An arginine on a β-strand, flanked by valine and leucine, is the most distinctive residue of this site on DNA-binding protein HU from Sphingomonadales. Nearby lie two target helices and the short loop between them. Every structure and binding outcome described here comes from computation, with nothing measured.

The target sequence is: MNKQELIATVADSSGLARGDAVKAVDAVFESITAALKKGDEVRLVGFGTFSVSKRKASTGRNPRTGEPMTIKASSQPKFKPGKLLKDSVN

The starting design, a 90-residue minibinder, is: SFAKKMDFLEKLILKLFPPELREDAKSELNIFKAAERLMKSKSVRRSIRKLAKPMIKHMIKIAIAEAKKQGISTKKLKDFYDFVDNFDFN

Predicted structure:
């Protein structure tokens, strides 16, 4: 399922015109993105939690050569599935 | 306003939902409030408001299912579902 198919499903189930469903779905994704950029979590009932995981820069060793190497800082968006969602696919 | 109506429904959720679902439901309502405020177009804002009813009804169905699993009464949640079905989000 791609984004266009998702929007079509939302339009059909909600009774919205296709163009209105596009705008509403886009606004929801923009709102989730904005929340994550602020460092907030997004929790969705029966579905799961979007969050951002941060890794600090550090120093490690190359496992092949033993030479020192730098591990760069990064931020990773992540999704933790809720129990209900996990149960529904099993 | 839409924000005030969502705040009112949040109070009912915090009273009626199983405790483990309350923060997820609150977060989900906040995403819809934020999405509606983010948009400049009256048409898009109205489309977001039209999605609020099916979204909240879906959350109540999840809460009913969770209450059944815990062996607790679903009567107030079913009454809440019927209330939301007739609620004016506009």
């Amino acid at each position: 399922m791609n984004k266009q198919e998702l929007i079509a499903t939302v339009a059909d189930s909600s009774g919205l015109a296709r163009g209105d469903a596009v705008k509403a779905v886009d606004a929801v994704f923009e709102s989730i993105t904005a929340a994550l950029k602020k460092g907030d979590e997004v929790r969705l009932v029966g579905f799961g939690t979007f969050s951002v995981s941060k890794r600090k820069a550090s120093t490690g060793r190359n496992p092949r050569t033993g030479e020192p190497m730098t591990i760069k800082a990064s931020s990773q968006p992540k999704f933790k599935p809720g129990k209900l969602l996990k149960d529904s696919v099993n | 306003s839409f924000a005030k109506k969502m705040d009112f429904l949040e109070k009912l959720i915090l009273k009626l939902f199983p405790p483990e679902l309350r923060e997820d439901a609150k977060s989900e309502l906040n995403i819809f409030k934020a999405a509606e405020r983010l948009m400049k177009s009256k048409s898009v804002r109205r489309s977001i408001r039209k999605l609020a009813k099916p979204m909240i009804k879906h959350m109540i169905k999840i809460a009913i299912a969770e209450a059944k699993k815990q062996g607790i009464s679903t009567k107030k949640l079913k009454d809440f579902y019927d209330f939301v079905d007739n609620f004016d989000f506009n």

Substitutions are always in the binder. Each mutant is built from the best design so far, called the incumbent, and compared with it. The starting design has no reliably predicted position on HU.

Mutant 1, Asp24→Trp/Val44→Phe/Ile48→Met, ranks lower than the start. It puts large aromatic side chains on binder helices 2 and 3, yet no dependable binding mode emerges, so there are no contacts to explain the decline.

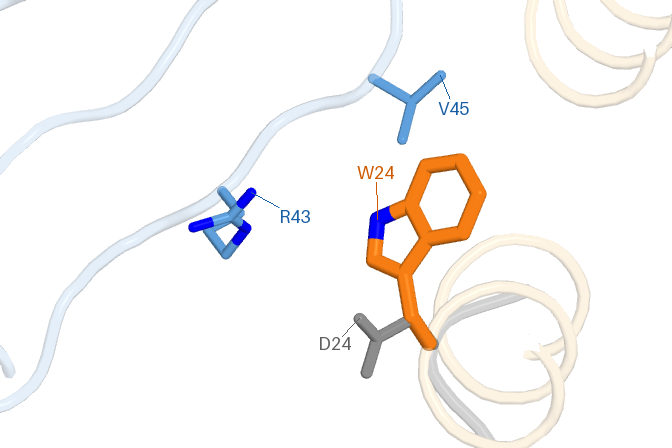
Asp24→Trp near target Arg43 and Val45, with the old binder laid onto the new pose, the old side chain gray, the new one orange and target residues blue. Throughout, dashed lines are the polar contacts of just the one model drawn; only those that persist from model to model count as bonds in the text.

Mutant 2, Ser47→Asn/Leu51→Ile/Lys69→His, also ranks worse. All three positions lie in binder helix 3. The binder's placement is uncertain both before and after, which leaves the cause open.

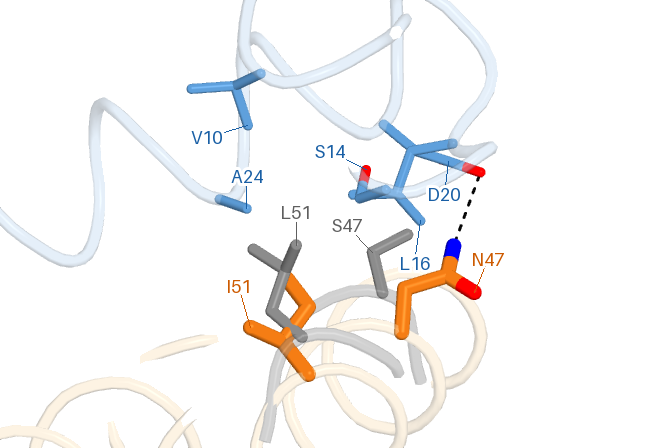
Ser47→Asn and Leu51→Ile near target Ser14, Leu16, Asp20 and Ala24.

Mutant 3, Glu28→Asp/Leu51→Lys/Lys69→Glu, is predicted to impair binding. It shortens an acid in binder helix 2, and in helix 3 it charges a hydrophobic position and reverses another charge. Again there is no trustworthy interface to interpret, and the start remains the incumbent.

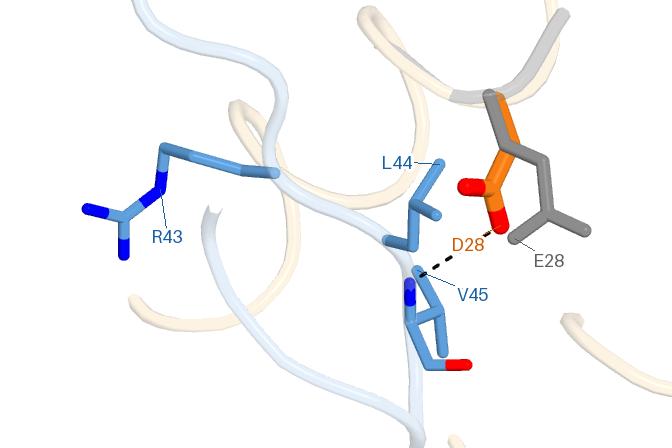
Glu28→Asp beside target Arg43, Leu44 and Val45.

Mutant 4, Leu38→Arg/Ser47→Pro/Lys61→Arg, ranks far higher and becomes the incumbent. The binder now docks in a defined way. Its Arg38, in helix 2, lies against target Glu30 and Ser31 and hydrogen-bonds to the serine. Its Pro47, in helix 3, rests on target Leu16 and Asp20, while its Arg61 makes no lasting contact. Arginine plausibly suits the acidic neighbor, and proline offers a rigid, nonpolar ring to the leucine, but their contributions cannot be separated.

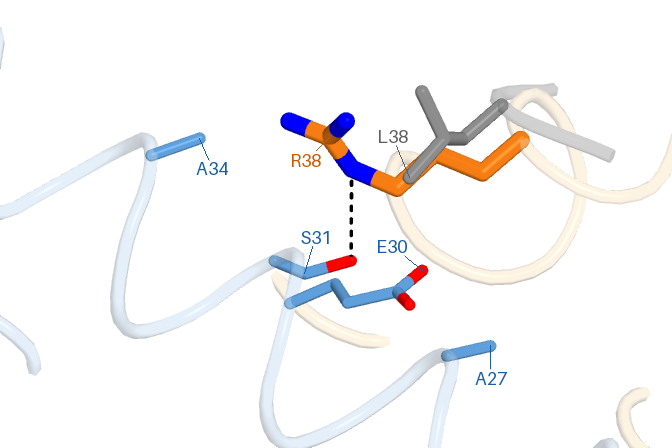
Leu38→Arg near target Ala27, Glu30, Ser31 and Ala34.

In mutant 5, Pro19→Lys/Glu23→Lys/Ile62→Thr, predicted binding is reduced. Binder position 19 stays off the interface, position 23 still grazes target Arg43, and Thr62 meets target Val45 and Leu84 just as isoleucine does. The unchanged contacts do not explain the loss. Threonine may be too small and polar for that hydrophobic pair, and lysine may be unwelcome near an arginine.

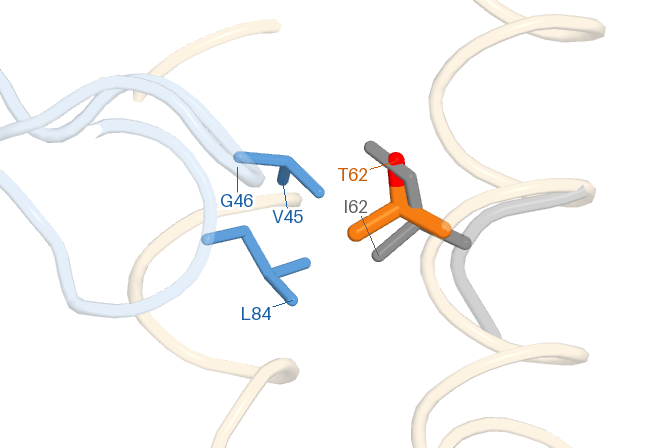
Ile62→Thr beside target Val45, Gly46 and Leu84.

Mutant 6, Glu23→Gly/Ala35→Arg/Ile48→Arg, is predicted to be severely damaging. In the incumbent, binder Ala35 fits against target Ala27 and Val28 and makes a backbone hydrogen bond to target Ser31, while binder Ile48 covers target Ala24. The mutant no longer docks reliably. Two long, charged side chains probably cannot fit where the helices approach so closely, and glycine may also loosen binder helix 2.

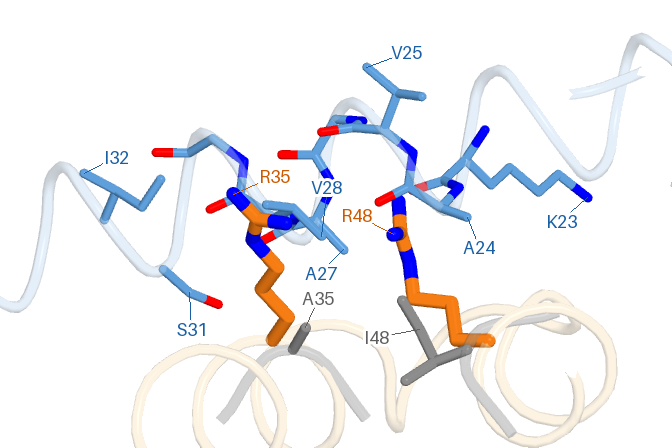
Ala35→Arg and Ile48→Arg, with the mutant laid onto the earlier design's pose, near target Ala24, Ala27, Val28 and Ser31.

Mutant 7, Ala34→Glu/Lys50→Arg, ranks far worse. Locally little changes: binder position 34 still brushes target Ser31, and position 50 still lies on target Leu16. Elsewhere, however, binder Ala35 loses target Val28 and binder Met39 loses target Lys23. One possibility is that the glutamate, larger than alanine and perhaps repelled by target Glu30, shifts helix 2.

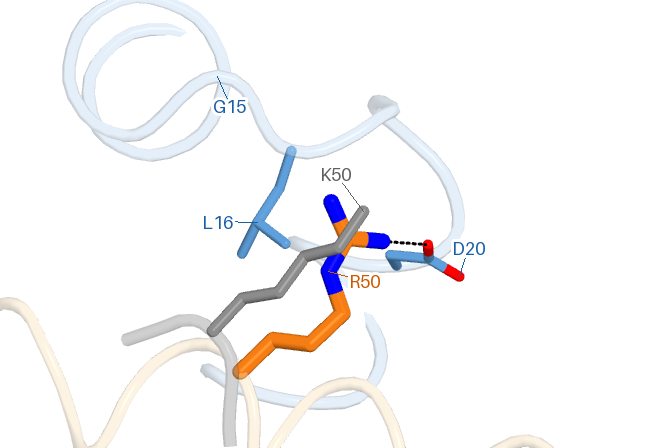
Lys50→Arg near target Gly15, Leu16 and Asp20.

With mutant 8, Lys50→Arg/Phe89→Pro, predicted binding is greatly reduced. Beforehand, binder Lys50 touches target Leu16, and Phe89, in the binder's terminal loop, has no stable partner on HU. Afterwards the whole placement is uncertain. The contacts offer no clear reason, although an effect on the binder's own fold is conceivable.

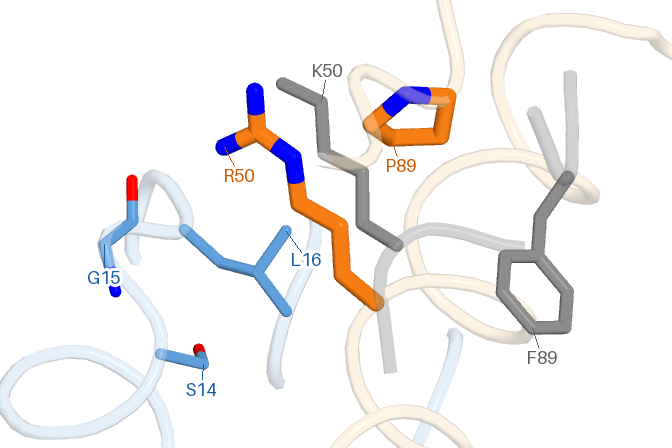
Lys50→Arg and Phe89→Pro, shown with target Ser14, Gly15 and Leu16.

Mutant 9, Ala34→Ser/Pro47→Ser/Asp88→Asn, ranks much lower. The defined binding mode disappears. In the incumbent, binder Ala34 only skims target Ser31 and binder Asp88 has no regular contact, whereas Pro47 sits against the target's Leu16 and Asp20. Exchanging that rigid ring for a small polar side chain is therefore the likeliest cause, though it is not tested alone.

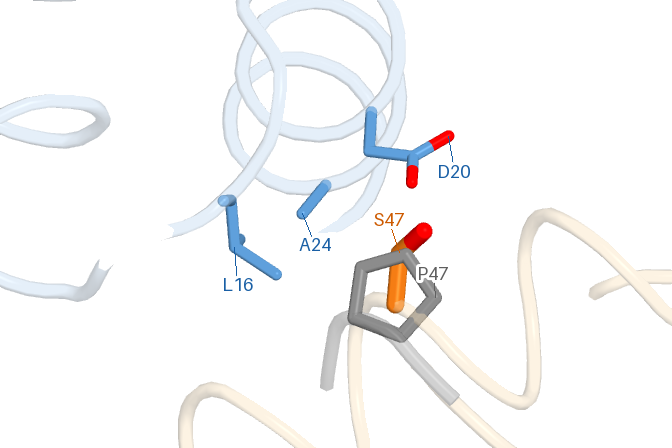
Pro47→Ser near target Leu16, Asp20 and Ala24.

Mutant 10, Phe8→Lys/Ile13→Met/Asp88→Asn, is predicted to be advantageous, and all three substitutions are carried forward. Binder positions 8 and 13 lie in helix 1 and position 88 in the terminal loop. None consistently touches HU before or after, so contacts cannot account for the gain. It may reflect the binder's own packing, or a more positive net charge.

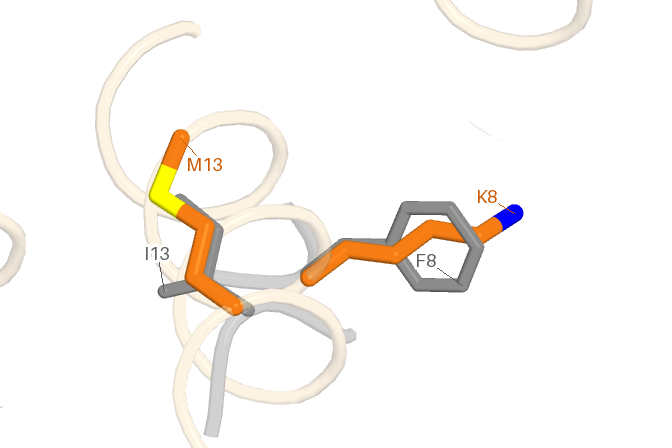
Phe8→Lys and Ile13→Met, with no target residue close enough to be drawn.

Mutant 11, Ile31→Val/Met39→Asp/Ile62→Arg, is predicted to impair binding severely. All three original side chains make nonpolar contacts: binder Ile31 with target Ile32 and Val42 as well as Ser31, binder Met39 with target Ala27, and binder Ile62 with target Val45 and Leu84. No convincing complex remains. Shrinking one side chain and charging the other two probably weakens hydrophobic packing in several places at once.

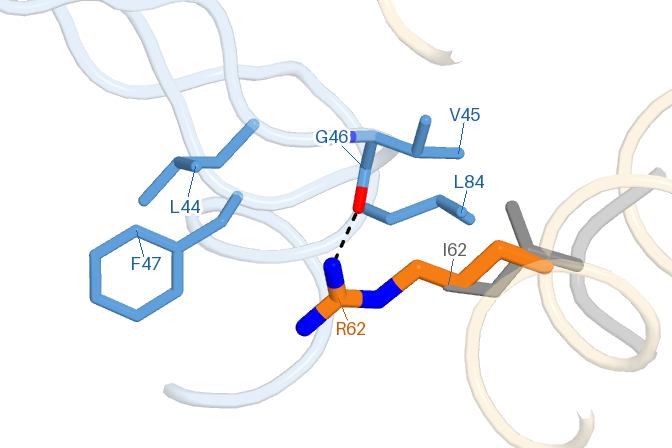
Ile62→Arg near target Leu44, Val45, Phe47 and Leu84.

Mutant 12, Met39→Ser/Ile48→Val, ranks better and takes over as the incumbent. Both smaller residues touch HU more lightly, loop residue Ser39 at target Ala27 and Val48 at target Ala24 and Ala27. The surrounding contacts rearrange. Binder Ile31 gains a backbone hydrogen bond to target Ser31, binder Phe32 reaches target Val28, and binder Pro47 reaches target Ala24. In exchange, binder Ala35 loses target Val28 and its bond to target Ser31, and binder Arg38 leaves target Glu30. Less bulk may let the helices settle into a better fit.

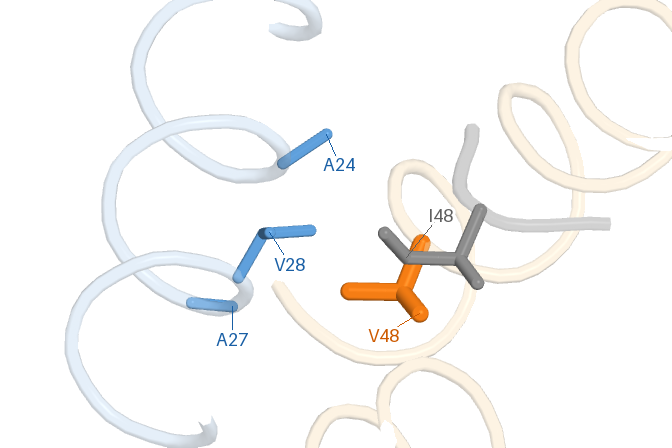
Ile48→Val near target Ala24, Ala27 and Val28.

Mutant 13, Ser27→Gly/Ile31→Val/Ala35→Gly, ranks far lower. In the incumbent, binder Ser27 lies against target Arg43 and hydrogen-bonds to its backbone, binder Ile31 nestles among target Ser31, Ile32 and Val42, and binder Ala35 meets target Ala27. With all three trimmed, docking becomes unreliable. Lost contact surface and two helix-weakening glycines are both plausible causes.

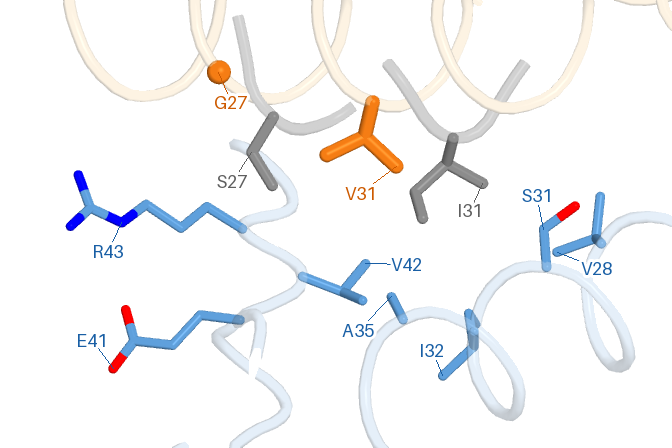
Ile31→Val and Ser27→Gly near target Ser31, Ile32, Val42 and Arg43.

Mutant 14, Glu28→Tyr/Arg38→Lys/Val44→Ala, is predicted to be highly damaging. Binder Glu28 ordinarily pairs backbone to backbone with target Arg43, rests on target Leu44 and hydrogen-bonds to the backbone of target Val45. Binder Arg38 by now lies on target Ala34, and binder Val44 grazes target Lys23 and Ala27. The mutant has no settled position, perhaps because a bulky tyrosine cannot reproduce the carboxylate's hydrogen bond.

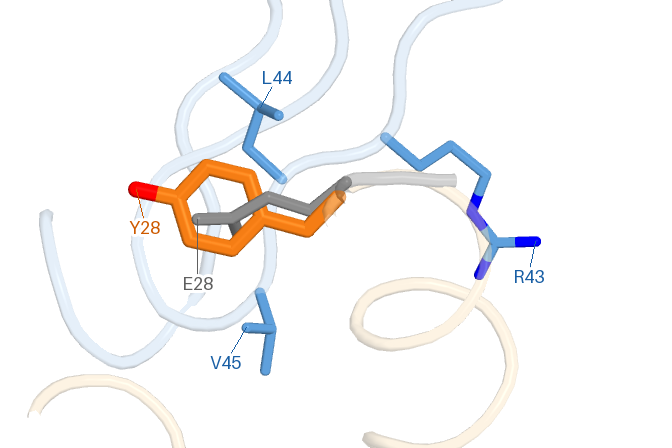
Glu28→Tyr beside target Arg43, Leu44 and Val45.

For mutant 15, Glu23→Asn/Phe32→Tyr/Leu51→Pro, predicted binding is sharply reduced. Binder Glu23 only skims target Arg43, but binder Phe32 and Leu51 cover target Val28 and Ala24, respectively. After substitution the complex is poorly defined. Proline lacks an amide hydrogen and may distort helix 3 at this position, while the tyrosine brings a hydroxyl into a nonpolar contact.

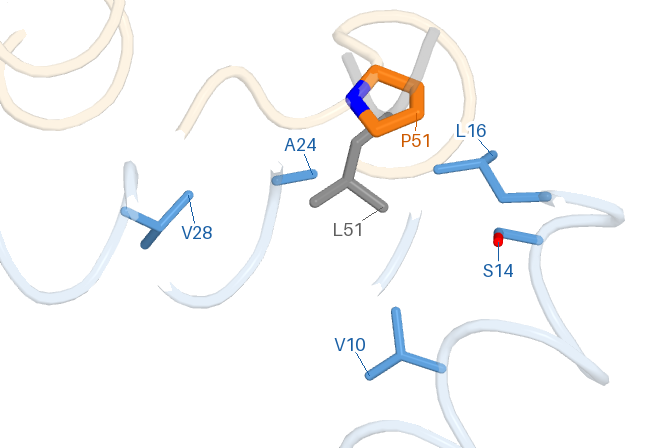
Leu51→Pro, with the mutant laid onto the earlier design's pose, near target Val10, Leu16, Ala24 and Val28.

Mutant 16, Ala25→Arg/Ile31→Trp/Arg38→Lys, ranks much worse. It alters the binder's light touch on target Val45 at position 25, its contact with target Ala34 at position 38, and the fit of its Ile31 between the target's helix and strand. A dependable placement is lost. Tryptophan is probably too large for that recess, although the other substitutions may contribute.

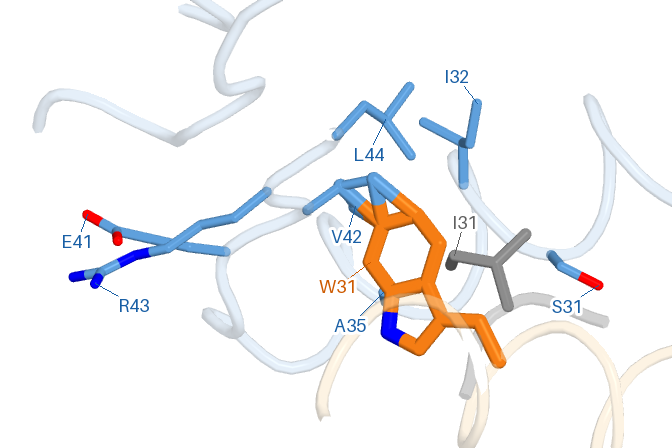
Ile31→Trp near target Ser31, Ile32, Val42 and Leu44.

Mutant 17, Ala34→Ser/Lys50→Arg/Pro54→Ala, is predicted to improve binding and becomes the incumbent. Binder Ser34 turns a glancing contact with target Ser31 into a hydrogen bond. Binder Arg50 stays on target Leu16 and adds a hydrogen bond to the backbone of target Gly15. Binder Ala54 keeps the proline's contact with target Ser14, while binder Pro47 loses target Ala24. The new bonds and a more regular helix 3 may all help. Since Ser34 and Arg50 also occur in much poorer mutants, their value seems to depend on the accompanying residues.

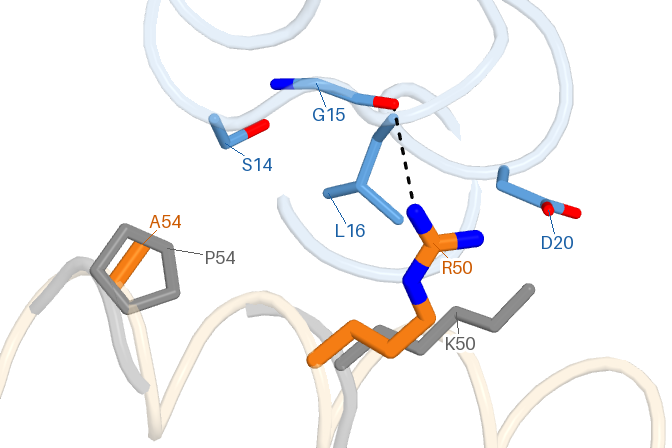
Lys50→Arg and Pro54→Ala near target Ser14, Gly15, Leu16 and Asp20.

Mutant 18, Asp24→Pro/Glu28→Asp/Val44→Phe, ranks far lower. In the incumbent, binder Asp24 forms a salt bridge with target Arg43 and touches target Val45, binder Glu28 bonds to the backbone of the same segment, and binder Val44 lies on target Lys23. The mutant cannot be placed with confidence. Proline cannot make the salt bridge, aspartate may be too short to reach the backbone, and phenylalanine may crowd the target helix.

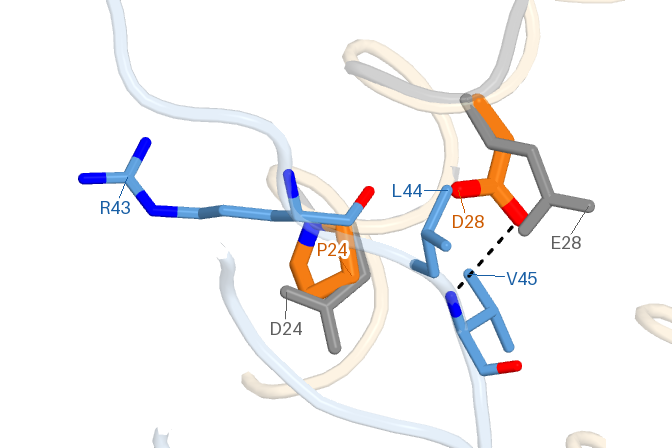
Glu28→Asp and Asp24→Pro beside target Arg43, Leu44 and Val45.

The best design overall is mutant 17, which ranks far higher than the start. It carries Phe8→Lys/Ile13→Met/Ala34→Ser/Leu38→Arg/Met39→Ser/Ser47→Pro/Ile48→Val/Lys50→Arg/Pro54→Ala/Lys61→Arg/Asp88→Asn.

Its sequence is: SFAKKMDKLEKLMLKLFPPELREDAKSELNIFKSAERRSKSKSVRRPVRRLAKAMIKHMIRIAIAEAKKQGISTKKLKDFYDFVDNFNFN

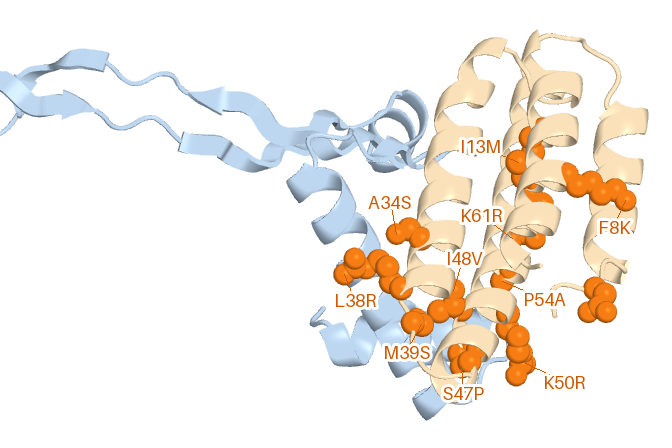
The whole final complex, with the target pale blue, the binder pale orange and side chains that differ from the start as orange spheres.

The predictions favor a binder that engages HU through helices 2 and 3, although each preference is inferred from grouped substitutions. Along target Arg43 to Val45, they favor precise polar partners: binder Asp24 for the salt bridge, and Ser27 and Glu28 for hydrogen bonds to the target backbone. Hydrophobic binder residues supply the packing, with a medium-sized Ile31 against target Ile32 and Val42, Phe32 on target Val28, Leu51 on target Ala24, and Met59 and Ile62 on target Val45.

Facing the target helix from Lys23 to Ser31, compact binder residues are favored: Ser34 with its hydrogen bond, Ala35, Ser39, Val44 and Val48. Around target Ser14 to Asp20, the preferred binder set is Pro47, Arg50 and Ala54. The predictions argue against bulky or charged side chains where the helices meet closely, polar replacements at binder position 62, resizing binder Glu28 or Ile31, and new glycines or prolines within the contacting helices, with Pro47 as the exception.